# Nanobody design against a PilZ domain-containing protein

The target is a PilZ domain-containing protein from Rhodocyclales.

Target sequence: MDRHQANMERRRNRRIALGCEARLIVQGLATPVDAICTEVAVGGLTLHAAYVPRSGERVEVLVAAPRGGLALPALRVWATVRRCQRGEAGNYEIGLEIIAVLD

Starting nanobody, numbered sequentially rather than by an antibody scheme: EVQLVESGGGLVQPGGSLRLSCAASGYTVSTRNSGWYRQAPGKGREFVAAIFSSGSIFYADSVKGRFTISRDNSKNTVYLQMNSLRAEDTAVYYCAARAPGDLTNPYWGQGTQVTVSS

All structures and binding effects described here are computed, not measured.

## Trial 1

The mutation is threonine 104 to tyrosine, in the binder's CDR3, where the threonine only grazes target Ala65. This change raises predicted affinity, and the variant becomes the incumbent. The tyrosine lies against target loop residues Ala65, Pro73 and Ala74. Aromatic rings suit such nonpolar surfaces, though these contacts alone do not establish the cause of the gain.

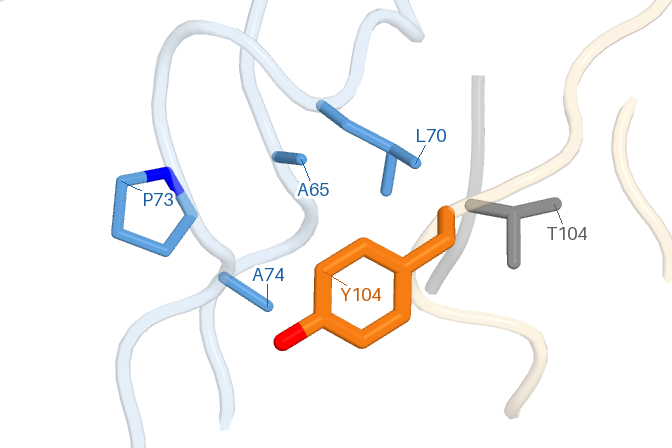
Threonine 104 to tyrosine near target Ala65, Leu70, Pro73 and Ala74, with the old side chain gray, the new one orange and target residues blue. The close-ups each come from a single predicted structure, whose polar contacts are dashed; the text counts only contacts that most of the models share.

## Trial 2

Binder arginine 98 to isoleucine alters a CDR3 residue that rests on target Glu21 and Ala64, forms a salt bridge with Glu21 and hydrogen-bonds to the Ala65 backbone. Should this mutation be adopted, the target is predicted to be held far more weakly. No reliable pose emerges. Isoleucine is short and uncharged, so it probably cannot replace arginine's link between the acidic strand residue and the loop.

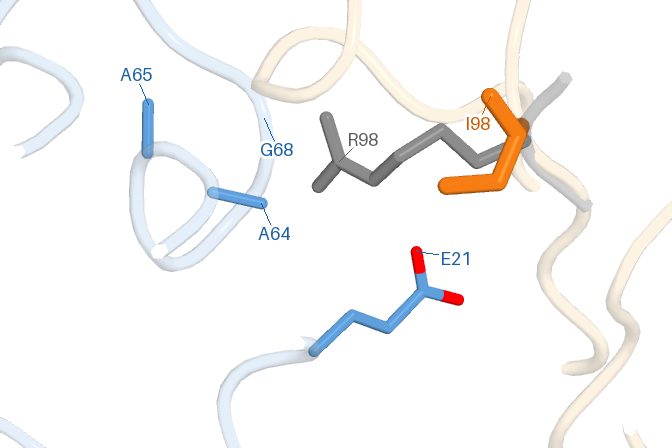
Arginine 98 to isoleucine, overlaid on the incumbent's pose, with target Glu21, Ala64, Ala65 and Gly68.

## Trial 3

Next is phenylalanine 58 to threonine, in the binder's CDR2. The ring sits against target Asp34, Ala35, Ile36, His48 and Asn91. The mutation is expected to weaken binding greatly. The variant cannot be placed with confidence, likely because a small, polar side chain cannot cover this broad patch of strands.

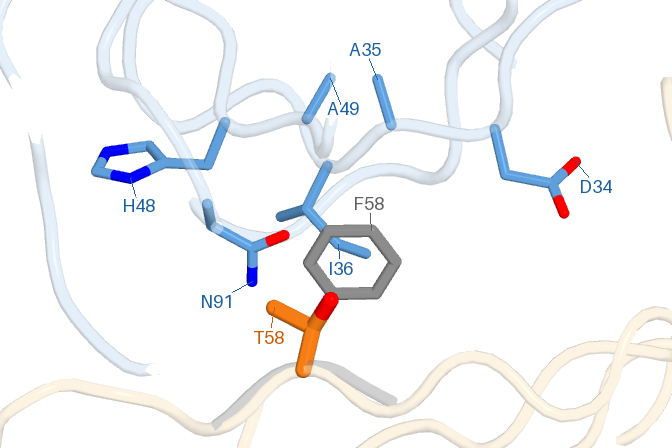
Phenylalanine 58 to threonine, overlaid on the incumbent's pose, with target Asp34, Ala35, Ile36, His48 and Asn91.

## Trial 4

Binder phenylalanine 58 to alanine reduces the side chain on that same patch, around target Ile36 and His48, to a methyl group. Against the incumbent, this variant is predicted to bind far more weakly. Again there is no dependable pose. Since a small nonpolar residue fares as poorly as threonine, the missing ring seems to matter more than threonine's hydroxyl.

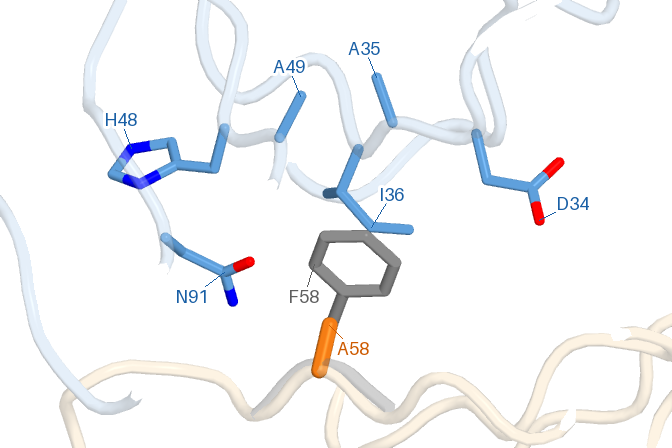
Phenylalanine 58 to alanine, overlaid on the incumbent's pose, with target Asp34, Ala35, Ile36, His48 and Asn91.

## Trial 5

The mutation is leucine 103 to methionine, in the binder's CDR3. The leucine nestles against target Leu62, Ala64 and Ala74, and its backbone hydrogen-bonds to that of Ala65. With this change, predicted affinity falls steeply.

Methionine reaches target Ala22, Arg23 and Val63 and keeps Leu62 and Ala64, but gives up Ala74 and the backbone bond. Binder Ile57 gains a backbone hydrogen bond to target Asn91. However, binder Asn33 stops packing against target Glu21, binder Arg98 leaves target Ala64, and framework Tyr37 loses its bond to the target's Gly19 backbone. The longer side chain appears to settle differently and unseat its neighbors.

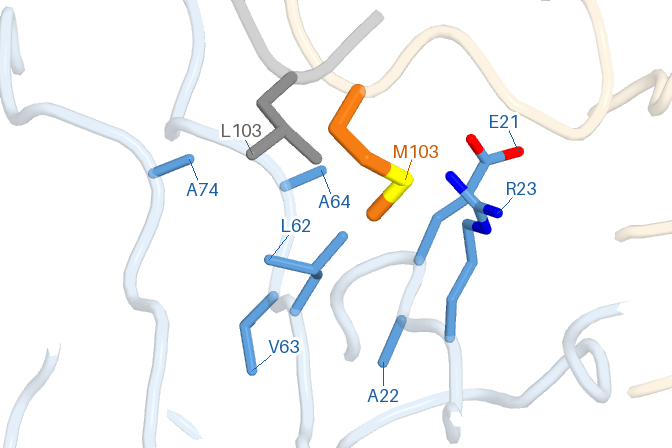
Leucine 103 to methionine, with target Ala22, Arg23, Leu62, Val63, Ala64 and Ala74.

## Trial 6

Binder leucine 103 to isoleucine moves the branch point of the side chain that touches target Leu62, Ala64 and Ala74. If it is adopted, the modelled hold on the target is weaker. Isoleucine retains Ala64, Ala74 and the backbone bond to target Ala65 but misses Leu62, and binder Tyr104 comes away from Ala65. Branching nearer the backbone probably fits less well, although the cost is smaller than with methionine.

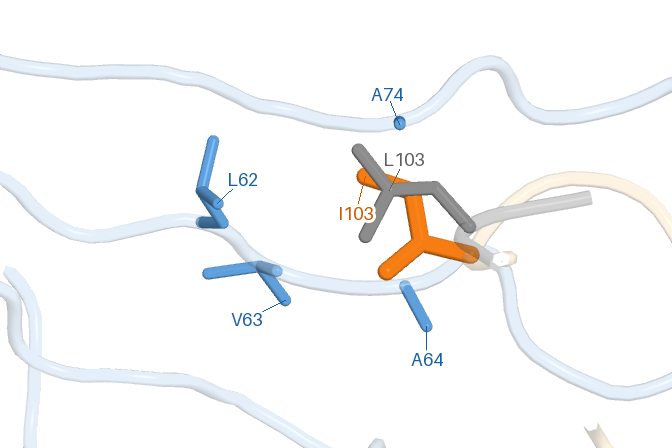
Leucine 103 to isoleucine, with target Leu62, Val63, Ala64 and Ala74.

## Trial 7

Binder tyrosine 104 to aspartate puts a short acid in place of the ring on target Ala65, Pro73 and Ala74. The mutation is expected to leave binding about as it is, and the incumbent stays. Aspartate makes no lasting contact with the target. The ring's packing thus seems dispensable, and the contacts do not explain tyrosine's advantage over threonine.

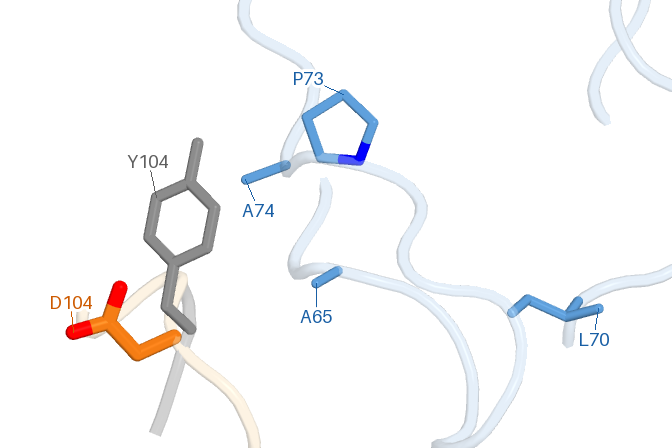
Tyrosine 104 to aspartate, with target Ala65, Leu70, Pro73 and Ala74.

## Trial 8

In the binder's CDR2, the mutation is phenylalanine 52 to leucine. The ring lies across target strand residues Glu21, Asp34 and Ile36. Of variant and incumbent, the variant is the far weaker binder in the prediction. It has no trustworthy pose. Leucine is also hydrophobic, which suggests that the site needs the ring's flat shape and reach.

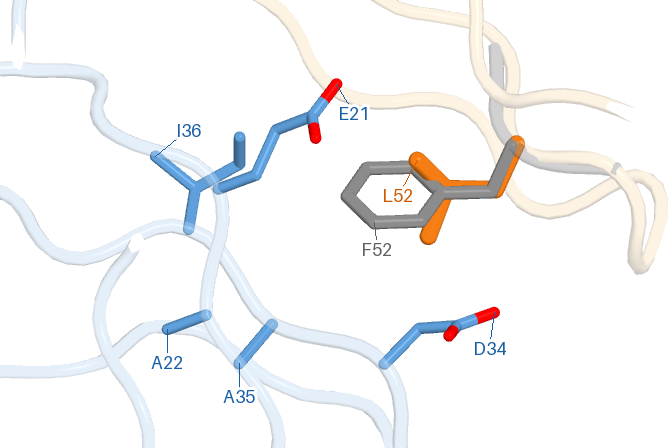
Phenylalanine 52 to leucine, overlaid on the incumbent's pose, with target Glu21, Asp34 and Ile36.

## Trial 9

Binder leucine 103 to phenylalanine brings a ring to the spot bordered by target Leu62, Ala64 and Ala74. So modified, the binder drops sharply in computed affinity.

The pose shifts. The new ring touches target Glu21, Ala22, Arg23, Leu62, Val63 and Ala64, without Ala74 or the backbone bond to Ala65. Binder Phe52 trades target Glu21 for Ala35, which binder Phe58 loses. Binder Ile57 gains its bond to target Asn91, while binder Tyr37 loses its bond to target Gly19. As with methionine, a longer reach seems to win local contacts at the expense of the wider fit.

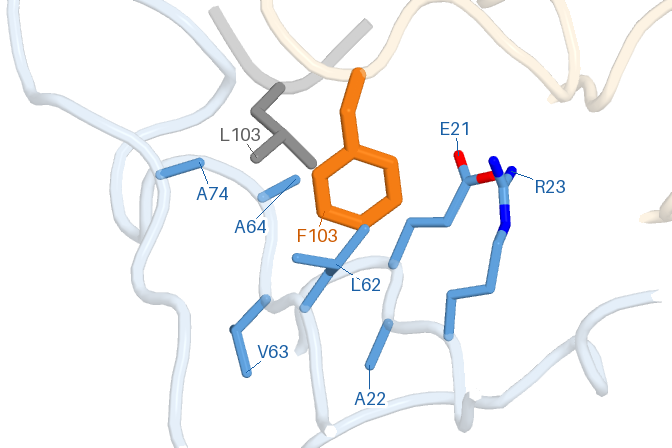
Leucine 103 to phenylalanine, with target Glu21, Ala22, Arg23, Leu62, Val63, Ala64 and Ala74.

## Trial 10

The mutation is isoleucine 57 to proline, at a binder CDR2 position that only brushes target Asn91 in the incumbent. Should it be adopted, a much weaker hold on the target is expected. No convincing pose is found. So light a contact hardly explains the loss. Proline restricts the backbone and lacks an amide hydrogen, so it may distort the chain next to binder Phe58.

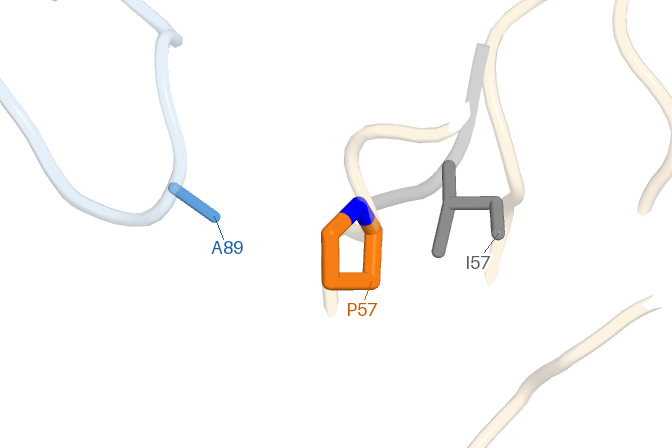
Isoleucine 57 to proline, with target Ala89.

## Trial 11

Binder tyrosine 104 to glutamate swaps the ring on target Ala65, Pro73 and Ala74 for a longer acid than aspartate. Binding is predicted to stay roughly unchanged, and tyrosine is kept. Glutamate just skims target Ala65 and Ala74. The position evidently tolerates negative charge, perhaps because the side chain can remain in solvent.

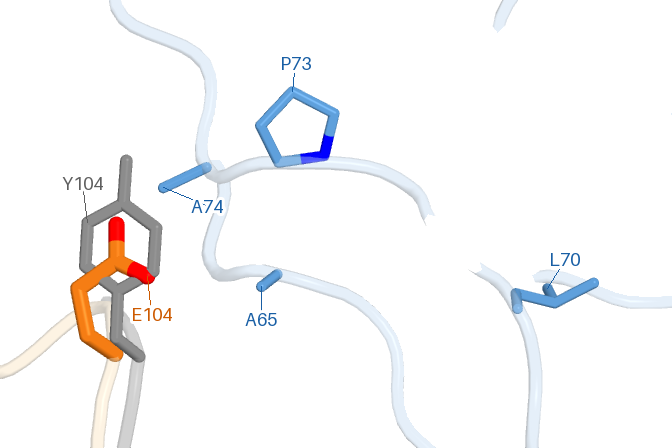
Tyrosine 104 to glutamate, with target Ala65, Leu70, Pro73 and Ala74.

## Trial 12

The mutation is proline 106 to isoleucine, late in the binder's CDR3, where the proline has no persistent target contact. Set against the incumbent, the variant is predicted to bind more tightly. It becomes the new incumbent, carrying both Tyr104 and Ile106.

Isoleucine packs against target loop residue Arg67, and binder Ile57 gains its backbone bond to target Asn91. That bond also appears in much weaker variants, so it is unlikely to be the whole cause. Nonpolar contact with the arginine's long side chain may help, as may freeing the backbone from proline.

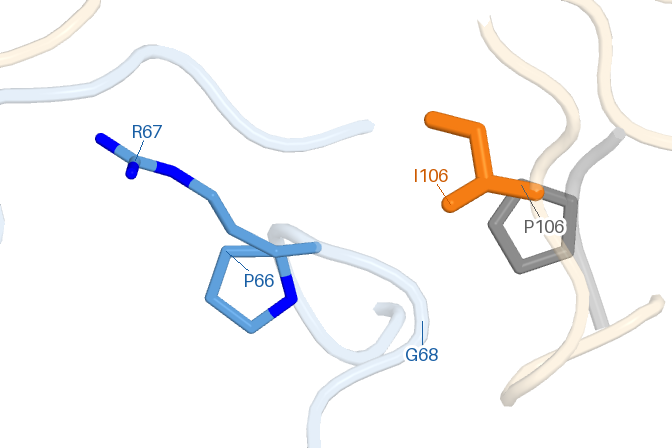
Proline 106 to isoleucine, with target Pro66, Arg67 and Gly68.

## Trial 13

With Ile106 in place, binder tyrosine 104 to isoleucine replaces the ring that still covers target Ala65, Pro73 and Ala74. Predicted affinity holds about steady, and the incumbent is retained. Isoleucine makes only glancing contact with target Gly68, Gly69 and Ala74. Aromatic, acidic and aliphatic residues all serve here, which suggests that the interface depends little on this side chain's packing.

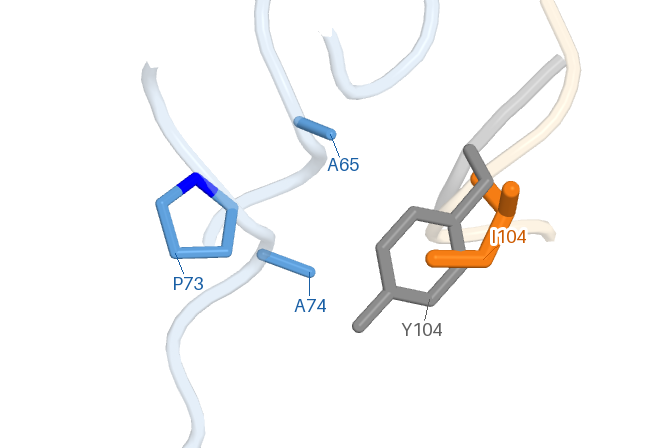
Tyrosine 104 to isoleucine, with target Ala65, Pro73 and Ala74.

## Trial 14

Binder phenylalanine 52 to asparagine offers a small amide where the ring meets target Glu21, Asp34 and Ile36. Were it adopted, the target would be held far more loosely, by prediction. The pose is left uncertain. An amide could in principle hydrogen-bond to the acids, but that apparently cannot replace the ring's broad packing surface.

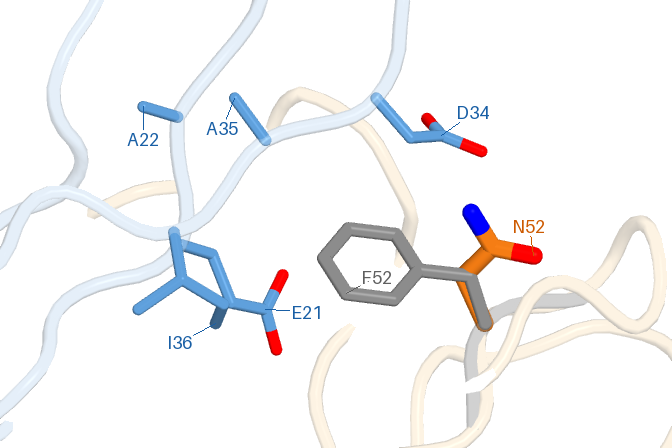
Phenylalanine 52 to asparagine, overlaid on the incumbent's pose, with target Glu21, Asp34 and Ile36.

## Trial 15

In the binder's CDR1, asparagine 33 to serine shortens a residue that packs against target Glu21 and hydrogen-bonds to it. The mutation is expected to weaken binding substantially.

The binder moves, and serine instead contacts target Asp34, with hydrogen bonds from side chain and backbone. Binder Glu46, Ala50 and Phe52 pick up target Leu18, Ile36 and Ala35, respectively. Meanwhile binder Phe52 leaves target Glu21, and binder Tyr37 and Ser54 lose their bonds to target Gly19 and Asp34. Asparagine's reach to Glu21 probably helps keep the interface aligned.

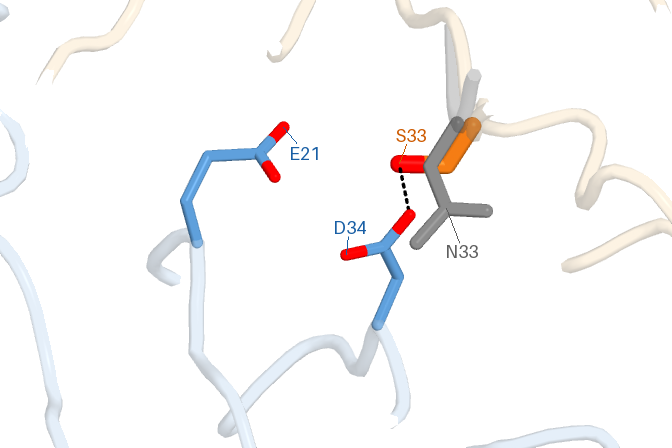
Asparagine 33 to serine, with the incumbent overlaid on the new pose and target Glu21 and Asp34 drawn.

## Trial 16

Binder phenylalanine 52 to tyrosine adds a hydroxyl to the ring on target Glu21, Asp34 and Ile36. Compared with the incumbent, the variant's computed binding is far weaker. It yields no credible pose. The hydroxyl may be too bulky or too costly to bury. Together with leucine and asparagine, this points to a close fit for phenylalanine.

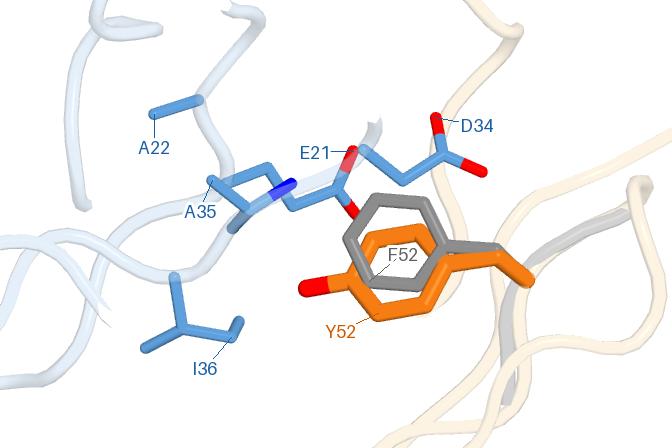
Phenylalanine 52 to tyrosine, overlaid on the incumbent's pose, with target Glu21, Asp34 and Ile36.

## Trial 17

Binder phenylalanine 58 to arginine places a long, positive side chain where the ring touches target Asp34, Ala35, Ile36, His48 and Asn91. With this modification, predicted affinity falls a long way. No pose can be assigned confidently, despite the possible attraction to Asp34. Size alone seems insufficient, and the patch likely needs a rigid, nonpolar face.

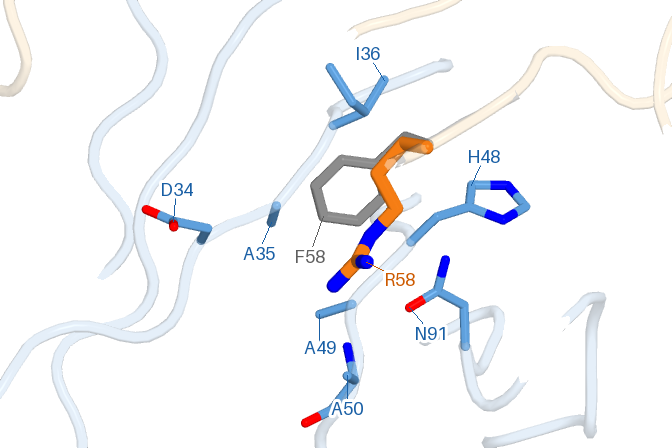
Phenylalanine 58 to arginine, overlaid on the incumbent's pose, with target Asp34, Ala35, Ile36, His48 and Asn91.

## The final design

The best design combines threonine 104 to tyrosine with proline 106 to isoleucine. It is predicted to bind far better than the starting nanobody, with moderate confidence in the modelled interface.

Final sequence: EVQLVESGGGLVQPGGSLRLSCAASGYTVSTRNSGWYRQAPGKGREFVAAIFSSGSIFYADSVKGRFTISRDNSKNTVYLQMNSLRAEDTAVYYCAARAPGDLYNIYWGQGTQVTVSS

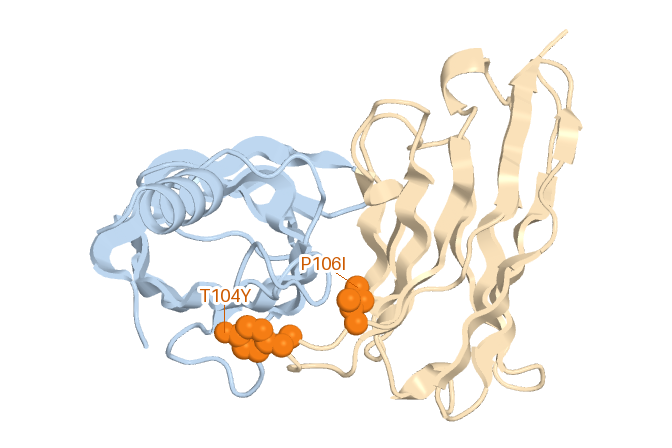
The whole final complex, with the target pale blue, the binder pale orange and the side chains that differ from the start as orange spheres.

## What this target wants

On the target's strands, the predictions favor phenylalanine at binder position 52, over Glu21, Asp34 and Ile36, and at 58, over Ile36, His48 and their neighbors. Target Glu21 is best served by binder Asn33, which hydrogen-bonds to it, and Arg98, which supplies a positive charge and also reaches the target's Ala65 backbone.

Along the target's loop, they favor leucine at binder position 103, against Ala64 and Ala74 with its backbone bonded to Ala65, and isoleucine over proline at 106, against Arg67. Binder position 104 is permissive: tyrosine improves on threonine, but aspartate, glutamate and isoleucine do about as well as tyrosine.

Other modelled contacts go untested by mutation. Binder Ser54 and Ser56 hydrogen-bond to target Asp34. From the framework, Tyr37 bonds to the target's Gly19 backbone, Phe47 covers target Gly19 and Ile36, Lys64 touches target Glu88, and Arg45 and Trp108 meet target Arg67.

The predictions argue against smaller or more polar replacements for either phenylalanine, even tyrosine at 52. They also disfavor serine at binder position 33, loss of the arginine at 98, proline at 57, and longer, bulkier or differently branched residues at 103. New contacts tend to be a poor trade when they loosen the hold on target Glu21 and Gly19.